The nanobody covers a helical surface on a helix-turn-helix domain protein from Clostridium. Hydrophobic side chains from the target's first helix and a neighboring one form the middle of this patch, with polar and charged residues around the rim. The structures are computed, and every statement about binding rests on assessing those models rather than on measurement.

Target sequence: MINILEKLHEKFLENESHERIKFLRRQNNLTIREAAEKSITTEKCWSDWEHGKVVPRDKNKKIIASVLGVDVETIFGTSQEVEEFIR

Starting nanobody: QVQLVESGGGLVQPGGSLRLSCAASGFIIANYPISWVRQAPGEGFEWVSSIFDDGEIKDGDSAKGRFTTSRDDAKNTLYLQMSNLQPEDTGVYYCATVKILSLRGLSISWGQGTQVTVSS

Modelled complex:
Amino acid sequence: MINILEKLHEKFLENESHERIKFLRRQNNLTIREAAEKSITTEKCWSDWEHGKVVPRDKNKKIIASVLGVDVETIFGTSQEVEEFIR
Amino acid sequence: QVQLVESGGGLVQPGGSLRLSCAASGFIIANYPISWVRQAPGEGFEWVSSIFDDGEIKDGDSAKGRFTTSRDDAKNTLYLQMSNLQPEDTGVYYCATVKILSLRGLSISWGQGTQVTVSS
């Protein structure tokens, strides 16, 4: 595997959950408005999740993951769990 | 649906310059980290440079001081401006990106490459 691909994956995995939400929203070509609509929430609420101002509750973690097309662990897994997967 | 098409390669003399293009379709290039990678004859792939989704650029050792990476969001195109080319820069140049699928999974997209040959 090309080292650059591993570096990109590692950078994503080193991010905090709110940074991962922003990355994955952009990867899905969604605006904040579109993401909020798909999650049946407000733009402010989605923005607060992306900027780390509000930590989503467990029910909302599942909704966020579903909107972004990944499992909950991909967004909300801890740094230690992520390091273990890389190794 | 996702496509990357490299172009702009050719035969150039040592010390010359080339500008490579990577035209993207099926996705918004500014939303993804994108990299230039090259492969010399009989060798493995070498990272040349990356531009990240936040606009940060990082250069590999081979690119520092000689190559400039840029992106034109209106044209959905990545560029590599190469100067002071030397024979060891000969190879096929690719642009590549990744889509994150899970903690362990990613999907790779890259093009067919464009040949750069530096020879007197």

Numbering runs sequentially along each chain, without an antibody scheme. At the start, the binder's CDR1 lies along target Arg26, Gln27 and Asn29, and CDR2 reaches target Leu8, Lys11 and Phe23. In CDR3, binder Ile100 sits against target Phe12, Phe23 and Leu24, while binder Leu103 meets target His9, Glu73 and Thr74. The starting design serves as the current lead until a mutant displaces it.

Judged against the current lead, N31E in CDR1 confers improved predicted binding. Binder Asn31 hydrogen-bonds to target Arg26 and Asn29, and the glutamate trades those bonds for a salt bridge with Arg26. Binder Tyr32 gains contact with target Phe23, while Ile28 and Ala30 lose their contacts. Charge pairing plausibly helps here, though the loop's rearrangement may also contribute. N31E is carried forward.

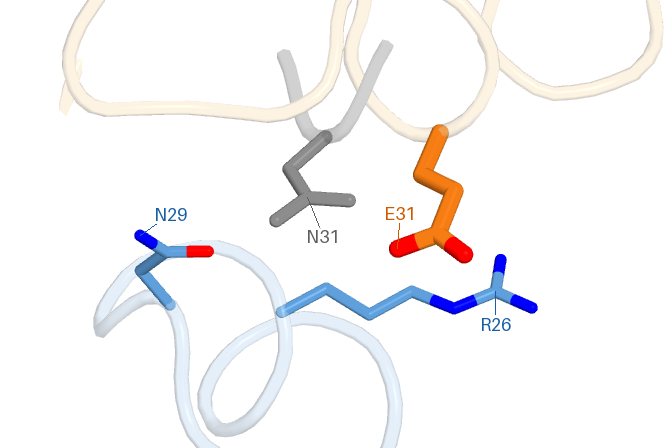
N31E beside target Arg26 and Asn29, with the old side chain gray, the new one orange and target residues blue. Each close-up shows one of several predicted models, with close polar atoms joined by dashes; the text goes by what most predictions agree on, which may be fewer bonds.

The computed verdict on G26H, I100N and R104N together is greatly reduced binding. No reliable bound arrangement emerges, so only the old contacts offer clues. Binder Gly26 and Arg104 only graze the target, but Ile100 lies against target His9, Phe12 and Leu24. A polar amide in that largely hydrophobic site is the likeliest problem, although it is not tested alone.

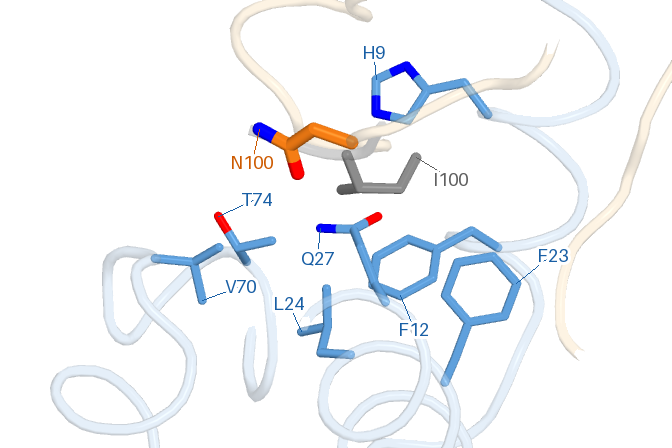
I100N, laid onto the earlier pose, among target Phe12, Phe23, Leu24 and Gln27.

S102G in CDR3 seems to hurt modelled binding severely, leaving the nanobody's placement uncertain. Binder Ser102 hydrogen-bonds to target His9 through its backbone, which glycine could also do. The serine may therefore matter for holding the loop's shape.

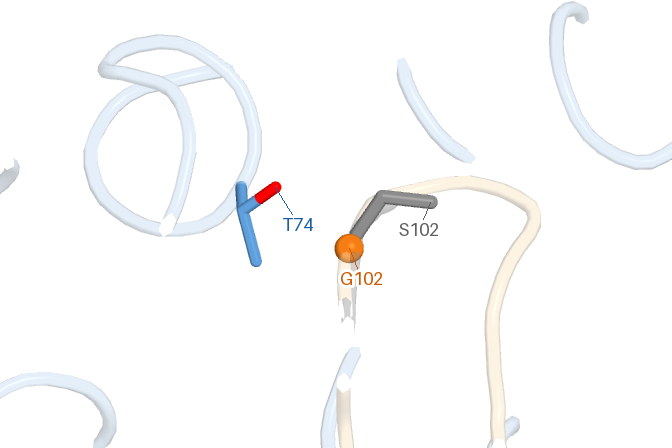
S102G near target Thr74.

Against the current lead, I100L, L103I and I108V confer much weaker predicted binding, with no dependable complex. Binder Ile100 and Leu103 both combine side-chain packing with backbone hydrogen bonds, and Ile108 rests against target Leu5. All three replacements stay hydrophobic, which suggests that shape matters somewhere in this set.

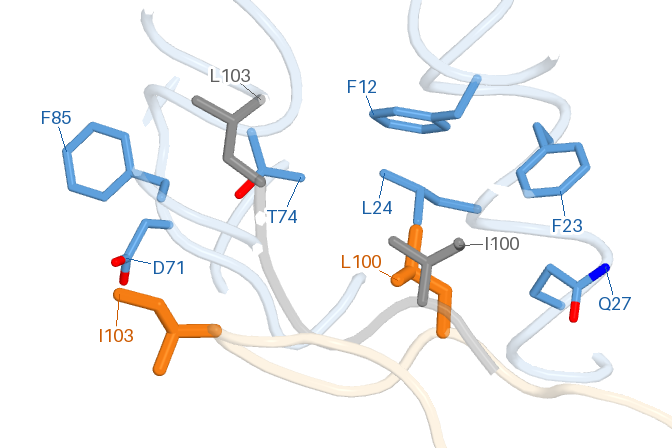
I100L and L103I with target Phe12, Phe23, Leu24 and Thr74.

For S102Q, the predicted verdict is sharply reduced binding, again without a settled position on the target. Both removing and lengthening this binder side chain are costly. A small polar residue may best support the backbone bond to target His9.

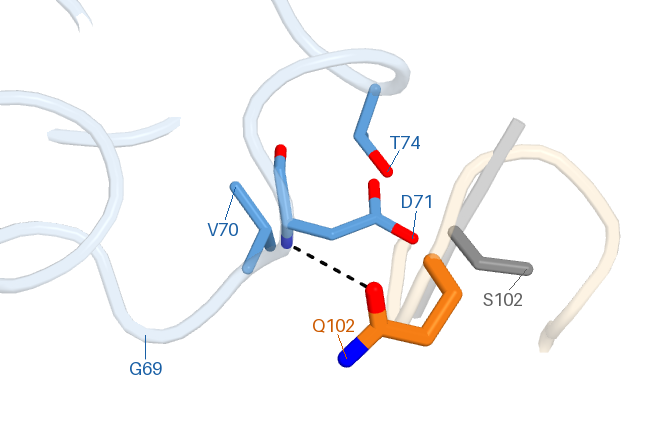
S102Q near target Gly69, Val70, Asp71 and Thr74.

D53H with S102G appears, in the model, to damage binding heavily, and the docking is unresolved. Binder Asp53 in CDR2 has no consistent target contact in the current lead. Since S102G alone is already this harmful, the pair says little about the histidine.

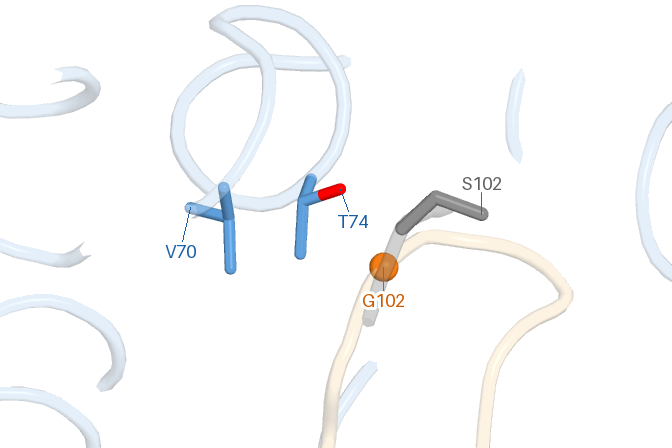
S102G near target Val70 and Thr74.

Compared with the current lead, D53H alone confers greatly diminished predicted binding. The model cannot place this mutant with confidence, and the contacts do not explain why, since binder Asp53 has no stable partner to lose.

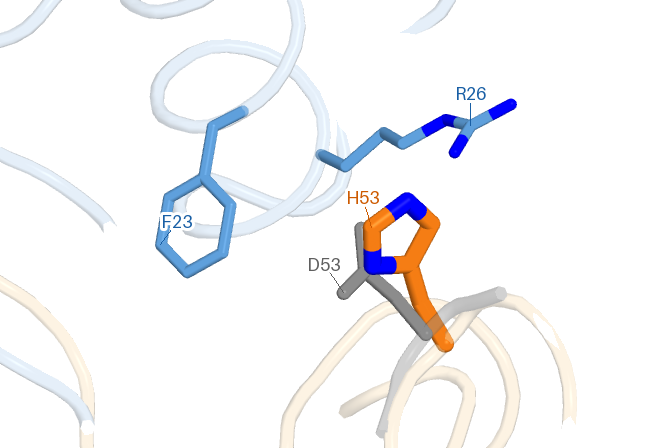
D53H, laid onto the earlier pose, beside target Phe23 and Arg26.

The modelled verdict on F52L with L106P is far poorer binding and no trustworthy complex. Binder Phe52 covers target Leu8, and binder Leu106 leans on target His9. Leucine offers less surface than the aromatic ring, while proline constrains the CDR3 backbone, so either could be responsible.

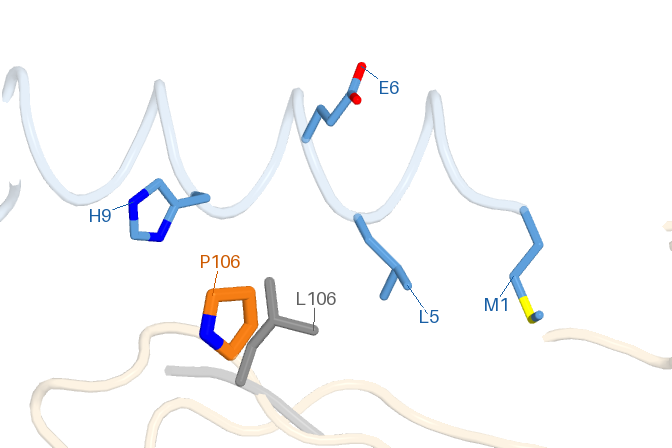
L106P near target Met1, Leu5, Glu6 and His9.

V98F, L101V and I108E together are predicted to hurt binding badly, and no clear binding mode remains. Binder Val98 and Ile108 both touch target Leu5, while Leu101 only brushes target Val70 and Thr74. Crowding by phenylalanine or a charge beside the target leucine could each account for the loss.

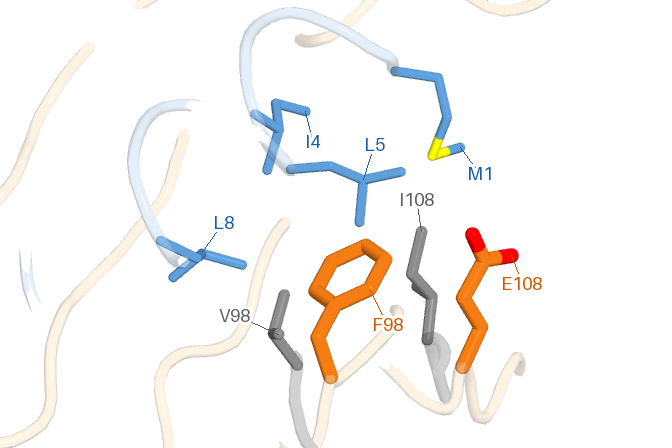
V98F and I108E with target Met1, Ile4, Leu5 and Leu8.

Set against the current lead, L101K confers much lower predicted binding, with an uncertain placement. The slight contact of binder Leu101 with target Val70 and Thr74 hardly explains so large an effect. The leucine may instead help organize CDR3.

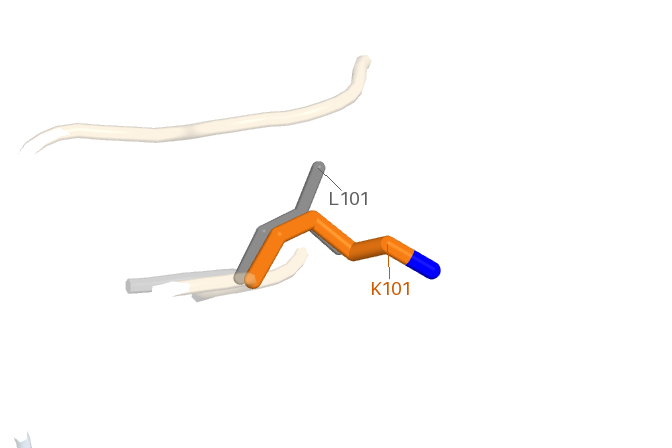
L101K, with no target residue close enough to be drawn.

The verdict on I108W is a steep fall in computed binding, with no convincing complex. Binder Ile108 fits against target Leu5, and tryptophan may simply be too bulky for that spot.

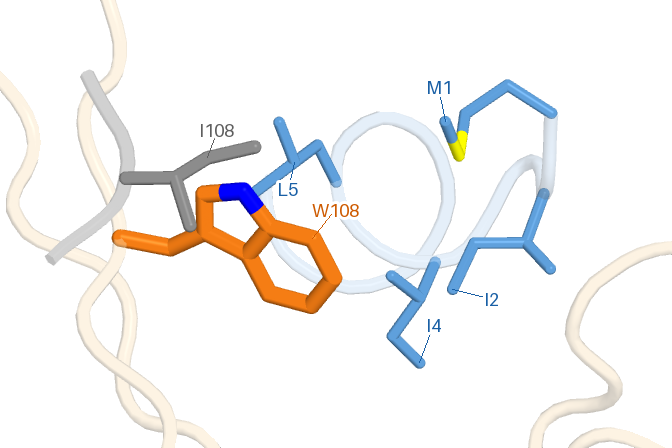
I108W beside target Met1, Ile2, Ile4 and Leu5.

D54L, L103Y and I108Y seem to hurt predicted binding greatly, leaving the interface undefined. Binder Asp54 has no regular partner, whereas Leu103 touches target Glu73, Thr74 and Val82. Another large aromatic at binder position 108 echoes I108W, but the three effects cannot be separated.

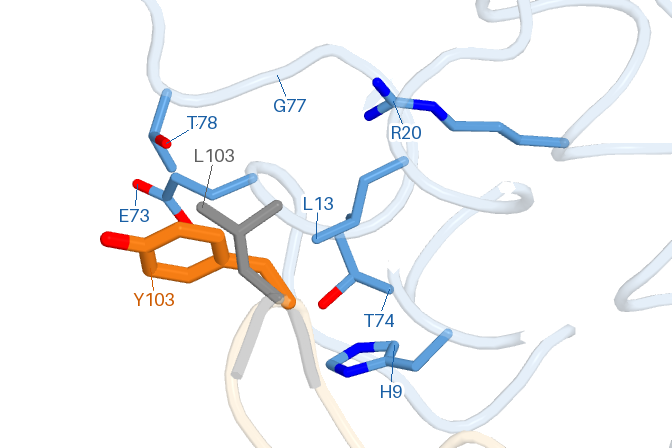
L103Y among target His9, Leu13, Glu73 and Thr74.

Judged against the current lead, E31Y with Y32L confers improved predicted binding. Binder Tyr31 lies against target Arg26 without the salt bridge, so that charge pair is dispensable. Binder Leu32 keeps contact with target Phe23 and Gln27 but gives up a hydrogen bond. Meanwhile, binder Ile28 and Ala30 make backbone hydrogen bonds to target Asn29 and Arg26, and Asp53 regains contact with target Phe23. The pair may seat CDR1 better, and both replacements are carried forward.

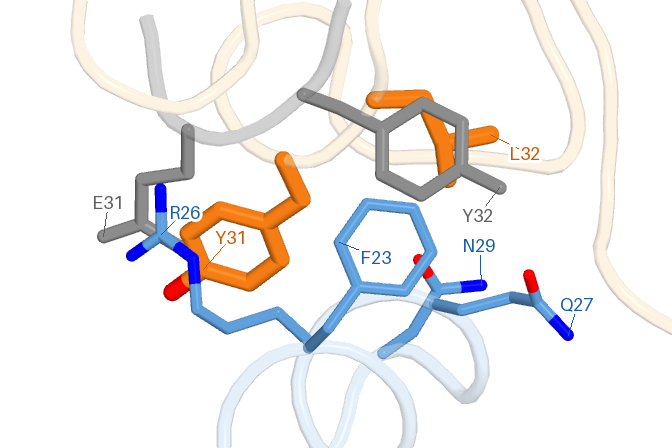
E31Y and Y32L with target Phe23, Arg26, Gln27 and Asn29.

The computed verdict on D53R with R104L is greatly reduced binding, without a credible docked model. Binder Asp53 now touches target Phe23 and makes a backbone hydrogen bond to Arg26, while binder Arg104 meets target Ile86. An arginine near target Arg26 could be repelled, but the loss of Arg104 may matter too.

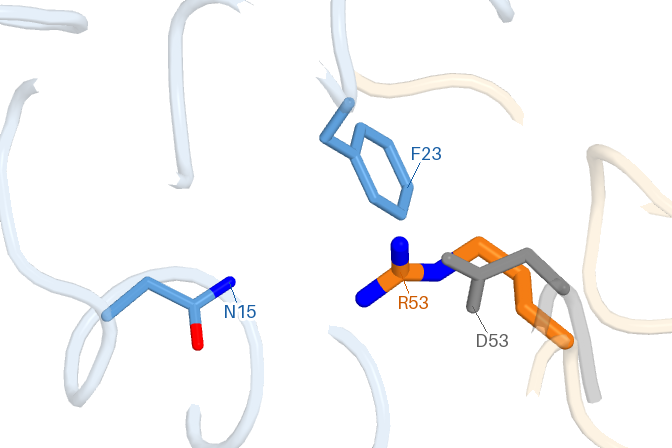
D53R near target Asn15 and Phe23.

P33T with S50D seems to hurt modelled binding. Binder Thr33 keeps proline's contact with target Leu8 but loses Phe23, and Asp50 presses against target Ile4, which serine only skims. Binder Leu32 also loses target Gln27, although Phe27 of the binder gains target Asn29. Adding polarity beside hydrophobic target residues is a plausible cost, and neither replacement is kept.

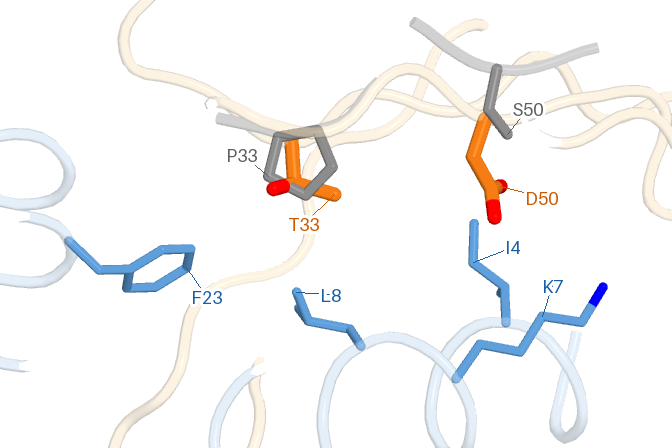
P33T and S50D with target Ile4, Lys7, Leu8 and Phe23.

Relative to the current lead, L103Y with G105E confers essentially no change in predicted binding. Binder Tyr103 preserves the backbone hydrogen bonds to target His9 and Thr74. It loses target Phe85 but reaches Leu13 and Gly77 and hydrogen-bonds to the backbone of Thr78 and Val82. Binder Glu105, like the glycine, only grazes target His9. Tyrosine evidently can fit, but the added contacts bring this pair no net gain, and it is not adopted.

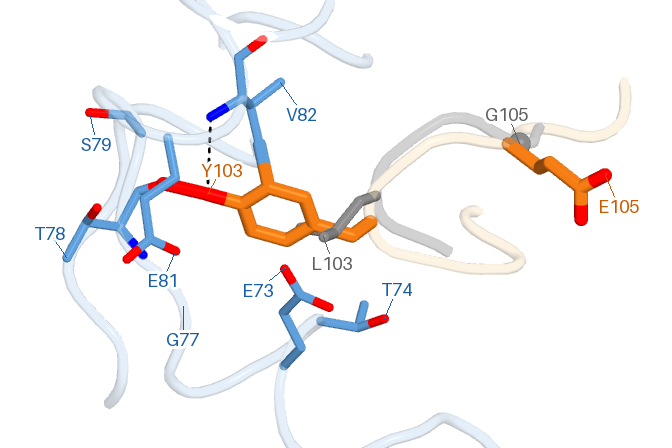
L103Y and G105E near target Glu73, Thr74, Gly77, Thr78 and Val82.

The predicted verdict on P33L, D53H and L106V is improved binding. Binder Leu33 keeps target Leu8 and lets go of Phe23, while His53 lies against target Lys11 and Phe23 without aspartate's backbone bond to Arg26. Binder Phe52 gains target Ile4 and Lys7, and Asp54 gains contact with Lys11. In exchange, binder Val106 touches target Leu5 and His9 only lightly, Ile108 leaves Leu5, and Ile28 and Ala30 lose their backbone bonds. The interface appears to shift toward CDR2. D53H is very harmful alone on an earlier lead, so its effect seems to depend on the surrounding replacements. All three are carried forward.

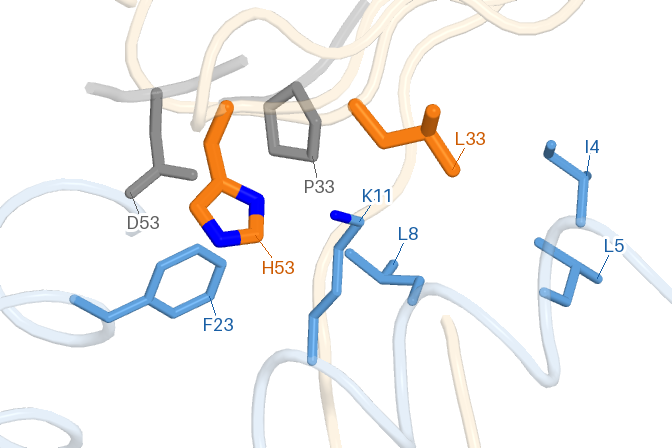
P33L and D53H with target Ile4, Leu5, Leu8, Lys11 and Phe23.

D54Y, L103K and G105Q appear to hurt computed binding severely. Binder Tyr54 still touches target Lys11 but cannot form aspartate's salt bridge, and binder Phe52, His53 and Glu56 all lose that lysine. Binder Lys103 retains only target Val82, dropping the backbone bonds to His9 and Thr74, and Gln105 makes no lasting contact. Weakening two separate anchors probably explains the size of the loss.

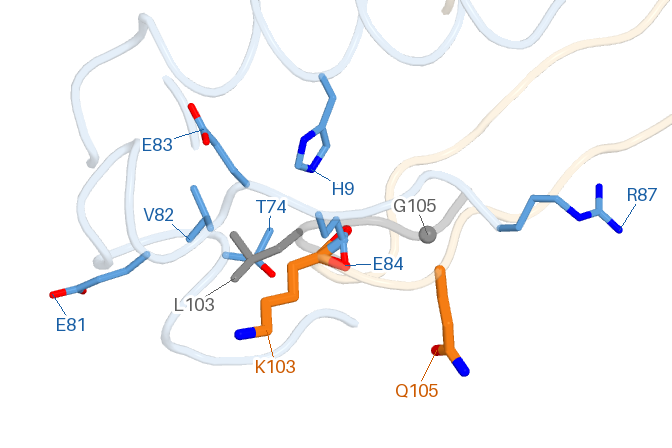
L103K and G105Q near target His9, Thr74 and Val82.

Judged against the current lead, L32H, L103I and R104K confer diminished predicted binding. Binder His32 adds a hydrogen bond to the backbone of target Gln27. Binder Ile103 gains target Leu13 but loses both its packing and its backbone bond with Thr74, and Lys104 gives up arginine's contact with target Ile86. The CDR3 losses may outweigh the new bond, and the current lead stands.

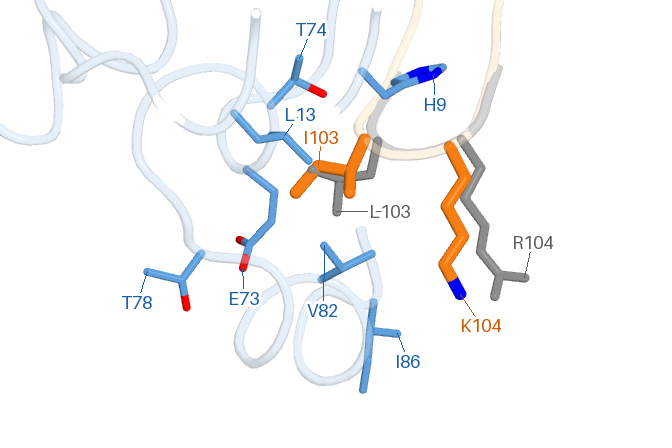
L103I and R104K with target His9, Leu13, Thr74, Val82 and Ile86.

The best design overall carries N31Y, Y32L, P33L, D53H and L106V relative to the start. Its modelled interface is confident, and its predicted binding is far better than that of the starting nanobody.

Final nanobody: QVQLVESGGGLVQPGGSLRLSCAASGFIIAYLLISWVRQAPGEGFEWVSSIFHDGEIKDGDSAKGRFTTSRDDAKNTLYLQMSNLQPEDTGVYYCATVKILSLRGVSISWGQGTQVTVSS

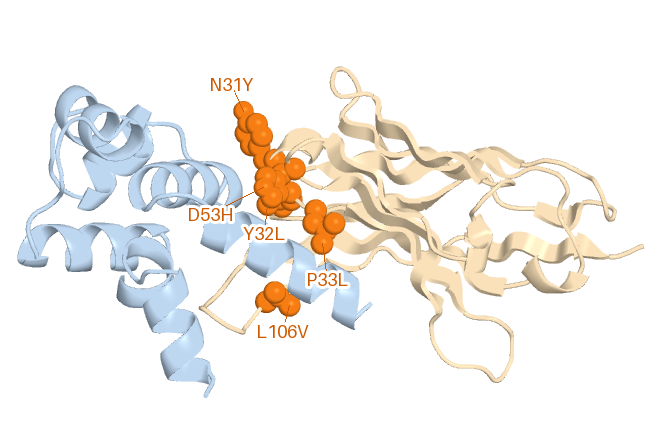
The final complex, with the target pale blue, the binder pale orange and side chains that differ from the start as orange spheres.

The predictions favor a binder that covers the target's hydrophobic center with closely fitting side chains. Binder Ile100 lies against target Leu8, His9, Phe12, Phe23 and Leu24, supported by Val98 and Leu33 at Leu8 and by Trp47 and Phe52 at Ile4. They also favor keeping the CDR3 backbone bonds to target His9, Thr74 and Gln27, with serine at binder position 102, leucine at 101, and leucine or possibly tyrosine at 103. At the rim, the preferred arrangement has binder Asp54 and Glu56 paired with target Lys11, and Tyr31 and Leu32 against target Arg26 and Gln27. Histidine at binder position 53 is favored only in the company of the other retained replacements.

The clearest things to avoid, as computed, are glycine or glutamine at binder position 102, lysine at 101 and tryptophan at 108. Polar or charged replacements facing the hydrophobic center, and loss of the contacts with target Lys11 or Thr74, also accompany poorer predicted binding, though that evidence comes from combined replacements.